The target is 8-oxo-dGTP diphosphatase from Candidatus Pelagibacterales, possibly a single domain of it.

Target sequence: MKIIYVSSCLLKKSNKVLITSRPKGKFLSGFWELPGGKLFNNESFEDCAVRELYEEIGVNINKTDLKNIDLITHRYKKNIIVMMIYLVEYWSGKIKLKEKQQLNWINAKQTKQFNFLPGSQMVFDRIYENYYKFFK

Starting minibinder: SQLERDEAAVLRFPEWVFGDRRLARRGRLTSEQAEEAVSAARRLRDATPDSQAKAFYDSAEKLIRRWWRDQ

Backbone model:
């Protein structure tokens, strides 16, 4: 059994958050997720969040603008996935089109229209339950 | 062991705040719960040689303190 550490980010603009699709032709095509990724060795969760957002969507984040708002753990196969969830309301640079990924800005009601990977689904379930005004 | 109890406190801490995922509407932390979870995270951070685990326990402490402060 292995623990996998992940930073995931809720980029918020007005009453919407950004979601990204799995690239077409890849495993789990048609599923959506929060931008983020696995930590490198000797990397903080905040540094991981900053690095992954730049790599995936081309935006630059000041670490002090990251707000850690949740911790999600779940089992996947024989691994435990530990996700730190960061709220991001400020960034510089334009969100860039990357390969065949799709981007969507969604409000709370729209979350039901998408198939999310388990970790991301847990984030929306918890936020909707406790912080639904967050998206308003 | 104490180590195992500490791990449970940190990893399951969000469940204490949010309770059962459908029942605890606006969970509250007692000061005792928050202090226990913070102390557990610090002990675990100091005890592990694993850099990713250290990063996790550091971030977990920050999250616990933020939830406690914001209540």
């Amino acid at each position: 059994m292995k623990i996998i550490y992940v930073s995931s980010c809720l980029l918020k603009k007005s009453n919407k958050v950004l979601i990204t699709s799995r690239p077409k032709g890849k495993f789990l095509s048609g599923f959506w997720e929060l931008p983020g990724g696995k930590l490198f060795n000797n990397e903080s969760f905040e540094d991981c969040a900053v690095r992954e957002l730049y790599e995936e969507i081309g935006v630059n984040i000041n670490k002090t603008d990251l707000k850690n708002i949740d911790l999600i753990t779940h089992r996947y196969k024989k691994n435990i996935i530990v996700m730190m969830i960061y709220l991001v309301e400020y960034w510089s640079g334009k969100i860039k089109l990357k390969e065949k990924q799709q981007l969507n800005w969604i409000n709370a009601k729209q979350t039901k229209q998408f198939n999310f990977l388990p970790g991301s689904q847990m984030v929306f379930d918890r936020i909707y339950e406790n912080y639904y005004k967050f998206f308003k | 062991s104490q180590l195992e109890r500490d791990e449970a406190a940190v990893l399951r801490f969000p469940e204490w705040v949010f309770g059962d995922r459908r029942l605890a509407r606006r969970g509250r932390l007692t000061s005792e719960q928050a202090e226990e979870a913070v102390s557990a995270a610090r002990r675990l951070r100091d005890a592990t040689p694993d850099s990713q685990a250290k990063a996790f326990y550091d971030s977990a402490e920050k999250l616990i303190r933020r939830w406690w402060r914001d209540q």

All structures and binding outcomes here come from computational prediction, not from measurement.

## Trial 1: Q52H/L63K

In the starting design, our first reference, binder Gln52 lies against target Tyr5 and Leu39 and hydrogen-bonds to the backbone of Leu39 and Phe40. Binder Leu63 rests on target Asn68 through Leu71.

The pair is predicted to diminish binding sharply, and no reliable pose emerges. Histidine may miss glutamine's backbone partners, and lysine brings charge to a partly hydrophobic patch, but their effects cannot be separated.

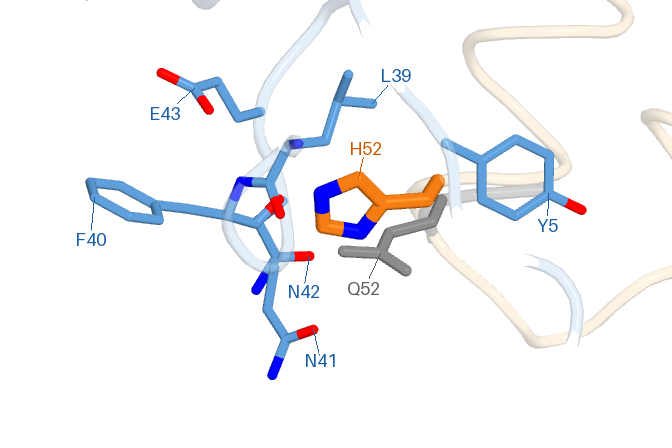
Q52H overlaid on the reference pose near target Tyr5, Leu39 and Phe40, with the old side chain gray, the new one orange and target residues blue. The close-ups each come from a single predicted structure, whose polar contacts are dashed; the description keeps to bonds found in a majority of the models.

## Trial 2: Q52E

Binder Gln52, with its bonds to the target backbone, now changes alone to a similarly shaped acid.

This is predicted to diminish binding. Glu52 still meets target Tyr5 but loses Leu39 and Phe40, despite new contacts elsewhere with Thr73 and Asn41. A carboxylate cannot donate hydrogen bonds to backbone carbonyls, so the amide probably matters.

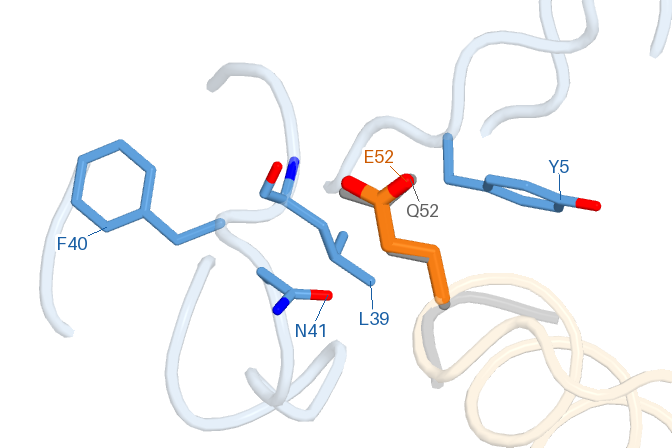
Q52E beside target Tyr5, Leu39, Phe40 and Asn41.

## Trial 3: A24S/F56A/L63I

Binder Phe56, on helix 3, covers a hydrophobic patch of target Tyr5, Phe45, Leu71, Val82 and Met84. Binder Leu63 lies along the Asn68–Leu71 stretch, while Ala24 has no lasting contact.

Predicted binding is essentially unchanged, and the reference stays. Ala56 reaches only target Phe45, and Ile63 loses Asn68. The binder shifts, however, and its Gln52, Ser59 and Leu11 gain hydrogen bonds to the target's Glu43, Asn68 and Thr73, respectively. These may offset the lost packing.

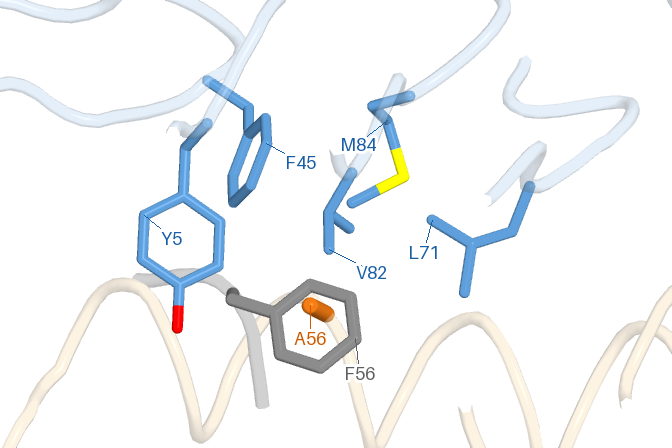
F56A against target Tyr5, Phe45, Leu71, Val82 and Met84.

## Trial 4: P14Y/A53P

Binder Pro14, on helix 1, sits against target Leu71, and binder Ala53 grazes target Tyr5.

The mutations are predicted to diminish binding severely, leaving no trustworthy pose. Proline could distort helix 3 right beside Gln52, or tyrosine could be too bulky at position 14.

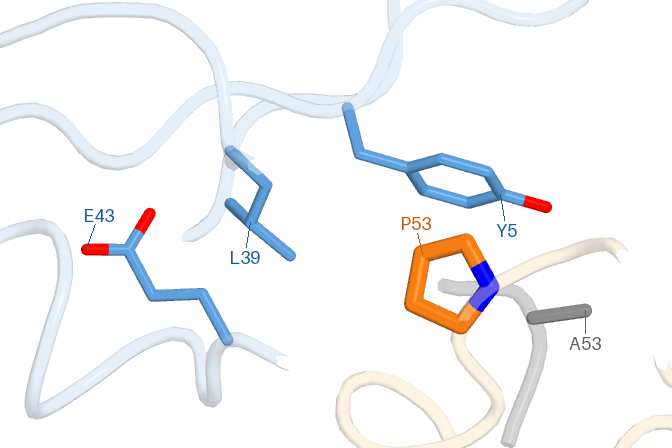
A53P overlaid on the reference pose near target Tyr5, Leu39 and Glu43.

## Trial 5: A53I/A55S/A60L

All these alanines are on binder helix 3. Ala55 rests on target Phe45, while Ala53 and Ala60 only brush target Tyr5 and Met84, respectively.

Replacing them is predicted to diminish binding. Ser55 adds contact with target Ser44 and a hydrogen bond to the Phe45 backbone, but Ile53 and Leu60 remain marginal. Binder Phe18 loses target Asn130 and Tyr131, and binder Arg66 loses its bond to the target Asn68 backbone. The added bulk may disturb the binder's seating.

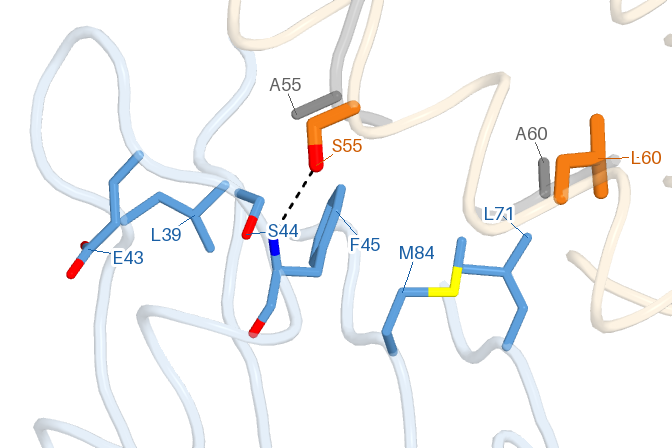
A55S and A60L near target Ser44, Phe45, Leu71 and Met84.

## Trial 6: P14I/A24E

Binder Pro14, which touches target Leu71, becomes a branched hydrophobic residue. Binder Ala24, with no steady partner, becomes acidic.

The combination is predicted to diminish binding greatly. With no dependable pose to inspect, neither the cause nor the responsible mutation is clear.

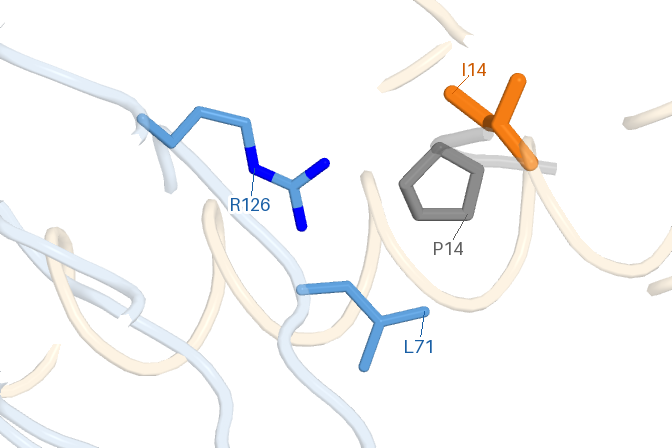
P14I overlaid on the reference pose near target Leu71 and Arg126.

## Trial 7: F18H/R22T/F56Y

Binder Phe18 leans on target Arg126, Asn130 and Tyr131, binder Phe56 occupies the hydrophobic patch, and binder Arg22 makes no regular contact.

Together the changes are predicted to diminish binding. His18 hydrogen-bonds to target Arg126 but gives up Asn130 and Tyr131, while Tyr56 keeps the phenylalanine's partners. Lost packing at 18 or a hydroxyl in hydrophobic surroundings at 56 could be responsible.

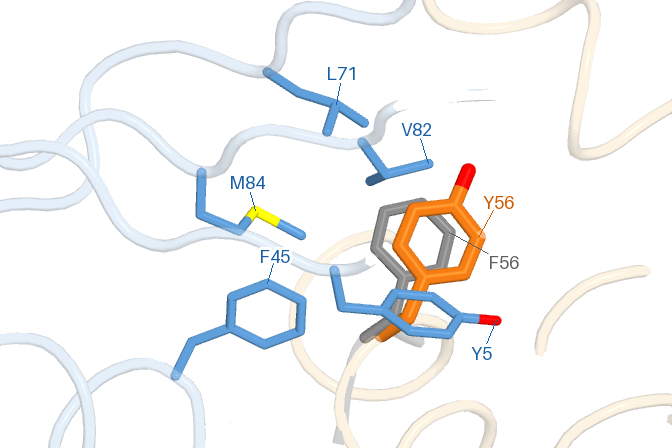
F56Y among target Tyr5, Phe45, Leu71, Val82 and Met84.

## Trial 8: F56V/K62Y/W68L

Binder Phe56 trades its ring for a small branched side chain over the same patch. Neither Lys62 nor Trp68 of the binder consistently touches the target.

This set is predicted to boost binding and becomes the reference. Val56 keeps target Tyr5, Phe45, Leu71 and Val82, losing Met84. Tyr62 skims target Asn68, and Leu68 stays clear. The pose shifts, and binder Gln52 and Ser59 bond to the target's Glu43 backbone and Asn68, as in trial 3. The binder's Pro14 backbone also bonds to target Arg126. A smaller residue 56 may let the helix settle while still covering the patch, though this trial does not isolate it.

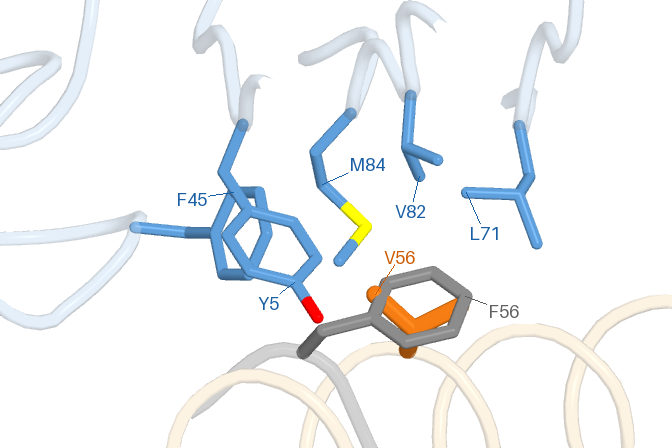
F56V against target Tyr5, Phe45, Leu71, Val82 and Met84.

## Trial 9: A53I/Y62K

Binder Ala53 is at the fringe of target Tyr5. Binder Tyr62, lightly touching target Asn68, reverts to lysine.

The pair is predicted to diminish binding. Ile53 makes no more of Tyr5 than alanine does, and Lys62 loses touch with the target. Such small contact changes do not explain the result.

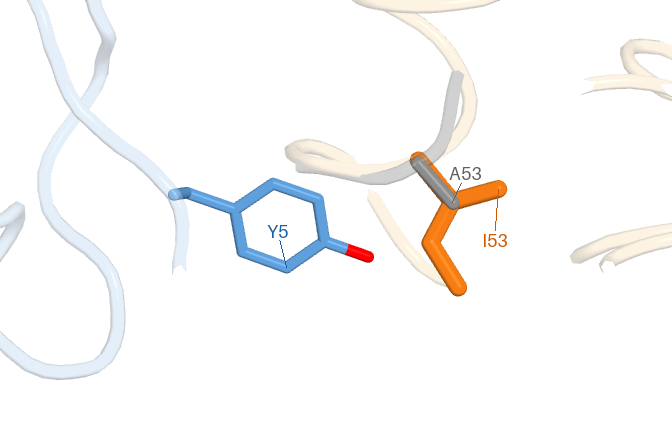
A53I next to target Tyr5.

## Trial 10: A53I/V56F/S59A

Binder Ser59 hydrogen-bonds to target Asn68 and lies against Met84. It loses its hydroxyl, while binder Val56 on the hydrophobic patch reverts to phenylalanine and Ala53, near target Tyr5, again becomes isoleucine.

These mutations are predicted to diminish binding drastically, with no credible pose. Restoring the ring and removing the hydroxyl may undo the seating reached in trial 8, and Ile53 may contribute.

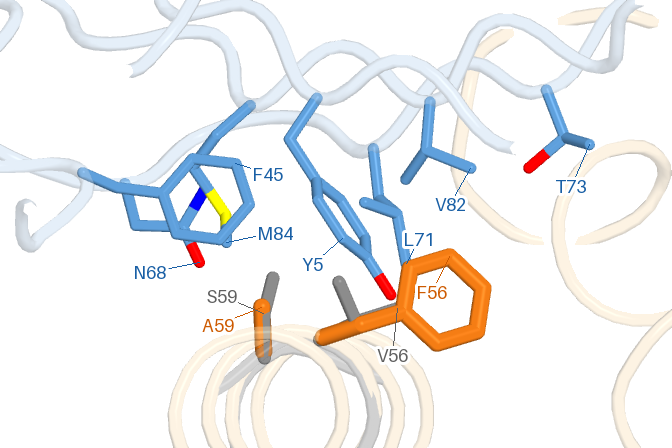
V56F and S59A overlaid on the reference pose near target Tyr5, Phe45, Asn68, Leu71 and Met84.

## Trial 11: Y62K

Binder Tyr62, with its glancing contact to target Asn68, reverts on its own.

Predicted binding holds level, and the reference keeps tyrosine. Lys62 has no steady partner, and binder Arg66 loses a bond to the target Ile69 backbone. This points to A53I as the liability in trial 9 and suggests that K62Y contributes little in trial 8.

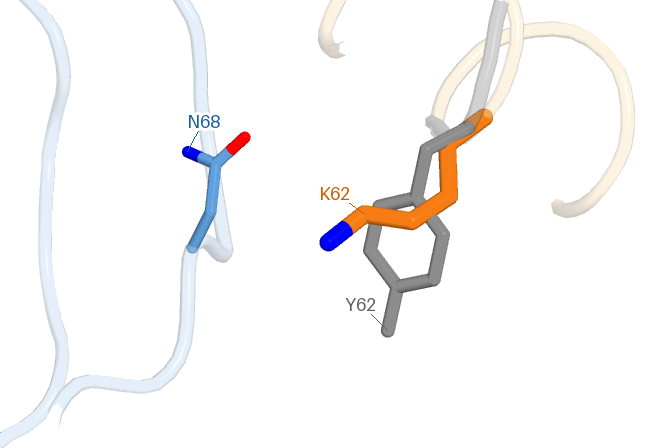
Y62K beside target Asn68.

## Trial 12: R21F/Y62L

Binder Arg21 lies against target Glu129, and binder Tyr62 is at the edge of target Asn68.

The pair is predicted to leave binding much as it is and is not carried forward. In a shifted pose, Phe21 rests on target Arg126, Leu62 brushes Asn68, and binder Arg66 moves its backbone partner from target Ile69 to Asn68. These look like even trades.

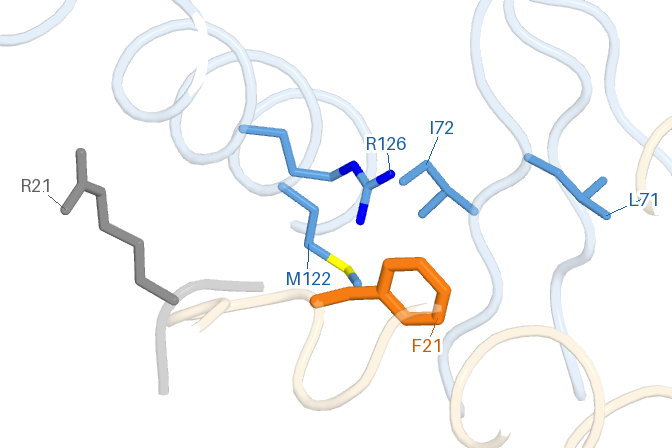
R21F near target Leu71, Ile72, Met122 and Arg126, with the old binder overlaid on the new pose.

## Trial 13: S51P

Binder Ser51, at the start of helix 3, has had no stable target contact since leaving Asn42 in trial 8.

No real change in binding is predicted, so serine stays. Pro51 also makes no contact, and proline is generally easy to accommodate at the start of a helix.

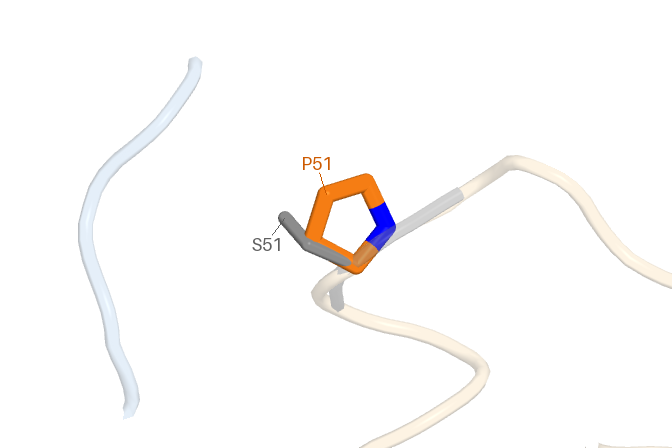
S51P, with no target residue close enough to be drawn.

## Trial 14: A55L/R66H

Binder Ala55 sits against target Phe45, and binder Arg66 hydrogen-bonds to the backbone of target Ile69.

This pair is predicted to diminish binding steeply. Leu55 finds no partner beyond Phe45, and the shorter His66 loses hold of the target. Crowding at 55 is plausible. The lost bond alone is a weaker explanation, since it also disappears in trial 11 at no evident cost.

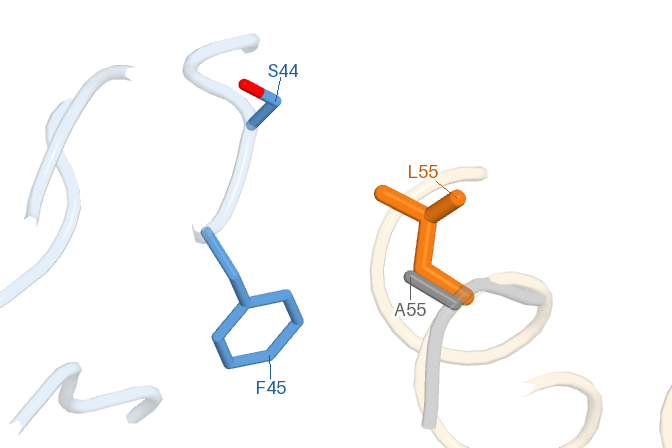
A55L beside target Ser44 and Phe45.

## Trial 15: P14V/R25E

Binder Pro14 now engages target Arg126 through a backbone hydrogen bond. Binder Arg25, further along helix 1, has no persistent contact.

The mutations are predicted to boost binding, and both enter the reference. The pose shifts, setting Val14 on target Leu71 and Thr73. Binder Glu7 and Val10 reach target Ile3 and binder Leu11 reaches Ile80, while binder Phe18 and Leu63 lose packing on Arg126 and Leu71, respectively. Glu25 has no steady partner in this pose.

Removing proline may relax helix 1, and reversing the charge at 25 may suit target Arg126. Yet tyrosine and isoleucine at 14 fare badly with other mutations in the starting design, so side-chain size or context must matter too.

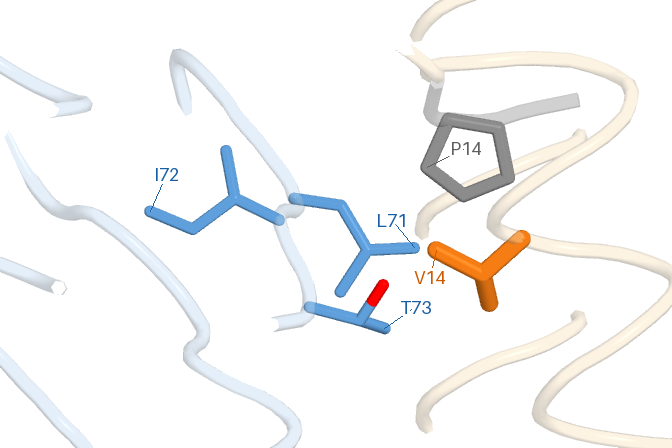
P14V near target Leu71, Ile72 and Thr73, with the old binder overlaid on the new pose.

## Trial 16: D20L

Binder Asp20, on helix 1, makes only fleeting contact with target Arg126.

Leucine here is predicted to boost binding substantially, giving a new reference. Leu20 itself has no steady target contact, but the pose moves again. Binder Leu11, Val17 and Phe18 gain target Ile3, Leu71 and Ile72, respectively, while binder Leu11 and Val14 leave Thr73 and the Phe18 backbone releases Arg126. The effect appears indirect: leucine favors a helix more than aspartate does and may steady helix 1 against the target's strands.

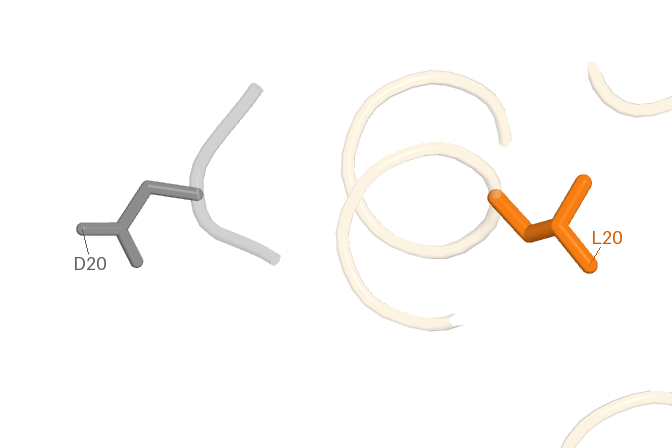
D20L, with the old binder overlaid on the new pose and no target residue close enough to be drawn.

## Trial 17: R21K/R66K

Binder Arg21 now forms a salt bridge with target Asp70, hydrogen-bonds to the Leu71 backbone and lies against Arg126 despite their like charges. Binder Arg66 similarly lies against target Lys67.

Swapping both for lysine is predicted to diminish binding heavily. Lys21 keeps the salt bridge and remains near Arg126 but loses the backbone bond and packing, while Lys66 merely grazes target Asn68. The binder also loses Glu25's salt bridge to Arg126, Ser59's bond to Glu46 and Val17's contact with Leu71. Charge alone seems insufficient: in this pose, arginine's flat, multi-donor guanidinium probably matters at one or both sites.

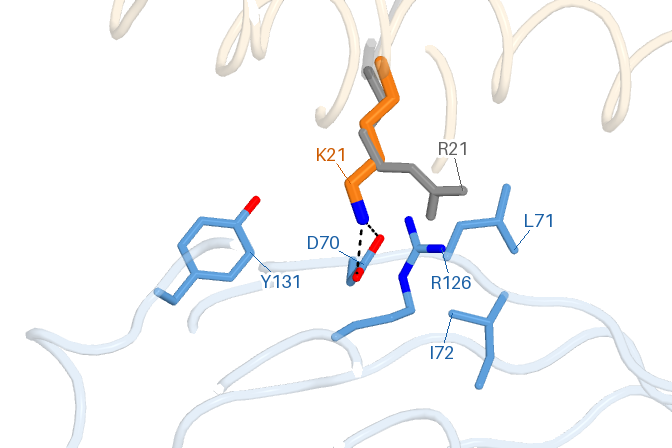
R21K among target Asp70, Leu71, Ile72, Arg126 and Tyr131.

## Trial 18: V10T

Binder Val10 rests on target Ile3. Threonine keeps its shape but replaces a methyl with a hydroxyl.

The mutation is predicted to diminish binding markedly. Thr10 still meets Ile3, and binder Val14 regains target Thr73, but binder Glu7 loses its bond to the Ile3 backbone and Phe18 comes off target Leu71 and Ile72. A polar group against Ile3 likely unsettles helix 1 well beyond the mutated site.

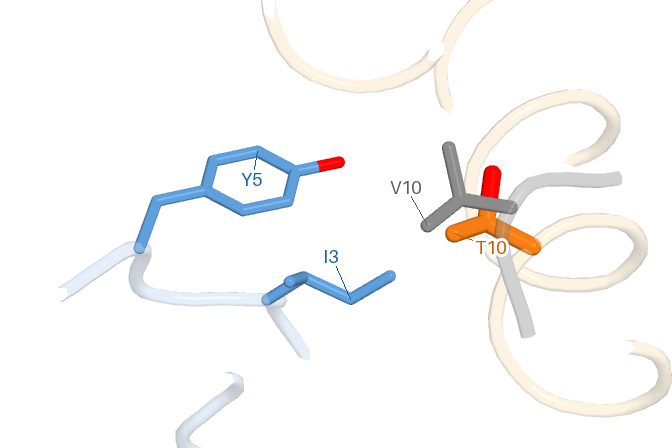
V10T beside target Ile3 and Tyr5.

## The final design

The best design is the one from trial 16, carrying P14V/D20L/R25E/F56V/K62Y/W68L. It is predicted to bind far better than the start, with a confidently modelled interface.

Final sequence: SQLERDEAAVLRFVEWVFGLRRLAERGRLTSEQAEEAVSAARRLRDATPDSQAKAVYDSAEYLIRRWLRDQ

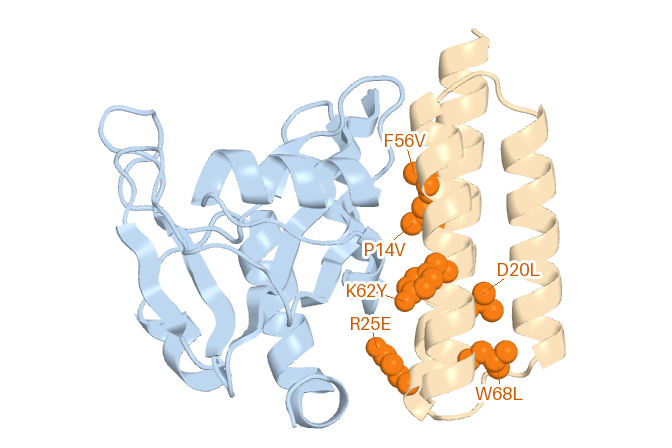
The final complex, with the target pale blue, the binder pale orange and side chains that differ from the start as orange spheres.

## What the target wants

The predictions favor two helices laid across the target's hydrophobic strands and held by polar contacts at the edges. On binder helix 1, nonpolar Val10 and Leu11 cover target Ile3, beside Glu7's backbone bond, while Val14, Val17 and Phe18 gather on target Leu71. Binder Arg21 engages target Asp70 and the Leu71 backbone, and Glu25 pairs with target Arg126. Leucine is favored over aspartate at binder position 20, even without touching the target.

On binder helix 3, the predictions favor an amide at 52 for the target Leu39 backbone, and compact Ala55 and Val56 against target Phe45. The binder's Ser59 bonds to target Glu46 and Asn68, aliphatic Leu63 covers the Asn68–Leu71 stretch, Arg66 lies against Lys67, and Trp67 bonds to the Ile69 backbone. Binder positions 51 and 62 appear tolerant, at least in the earlier pose.

The clearest things to avoid in the binder are a hydroxyl at 10, an acid at 52 and isoleucine at 53. Proline at 53, leucine at 55, a large ring at 56 and lysine in place of the interface arginines also look unfavorable, though that evidence comes from combined mutations.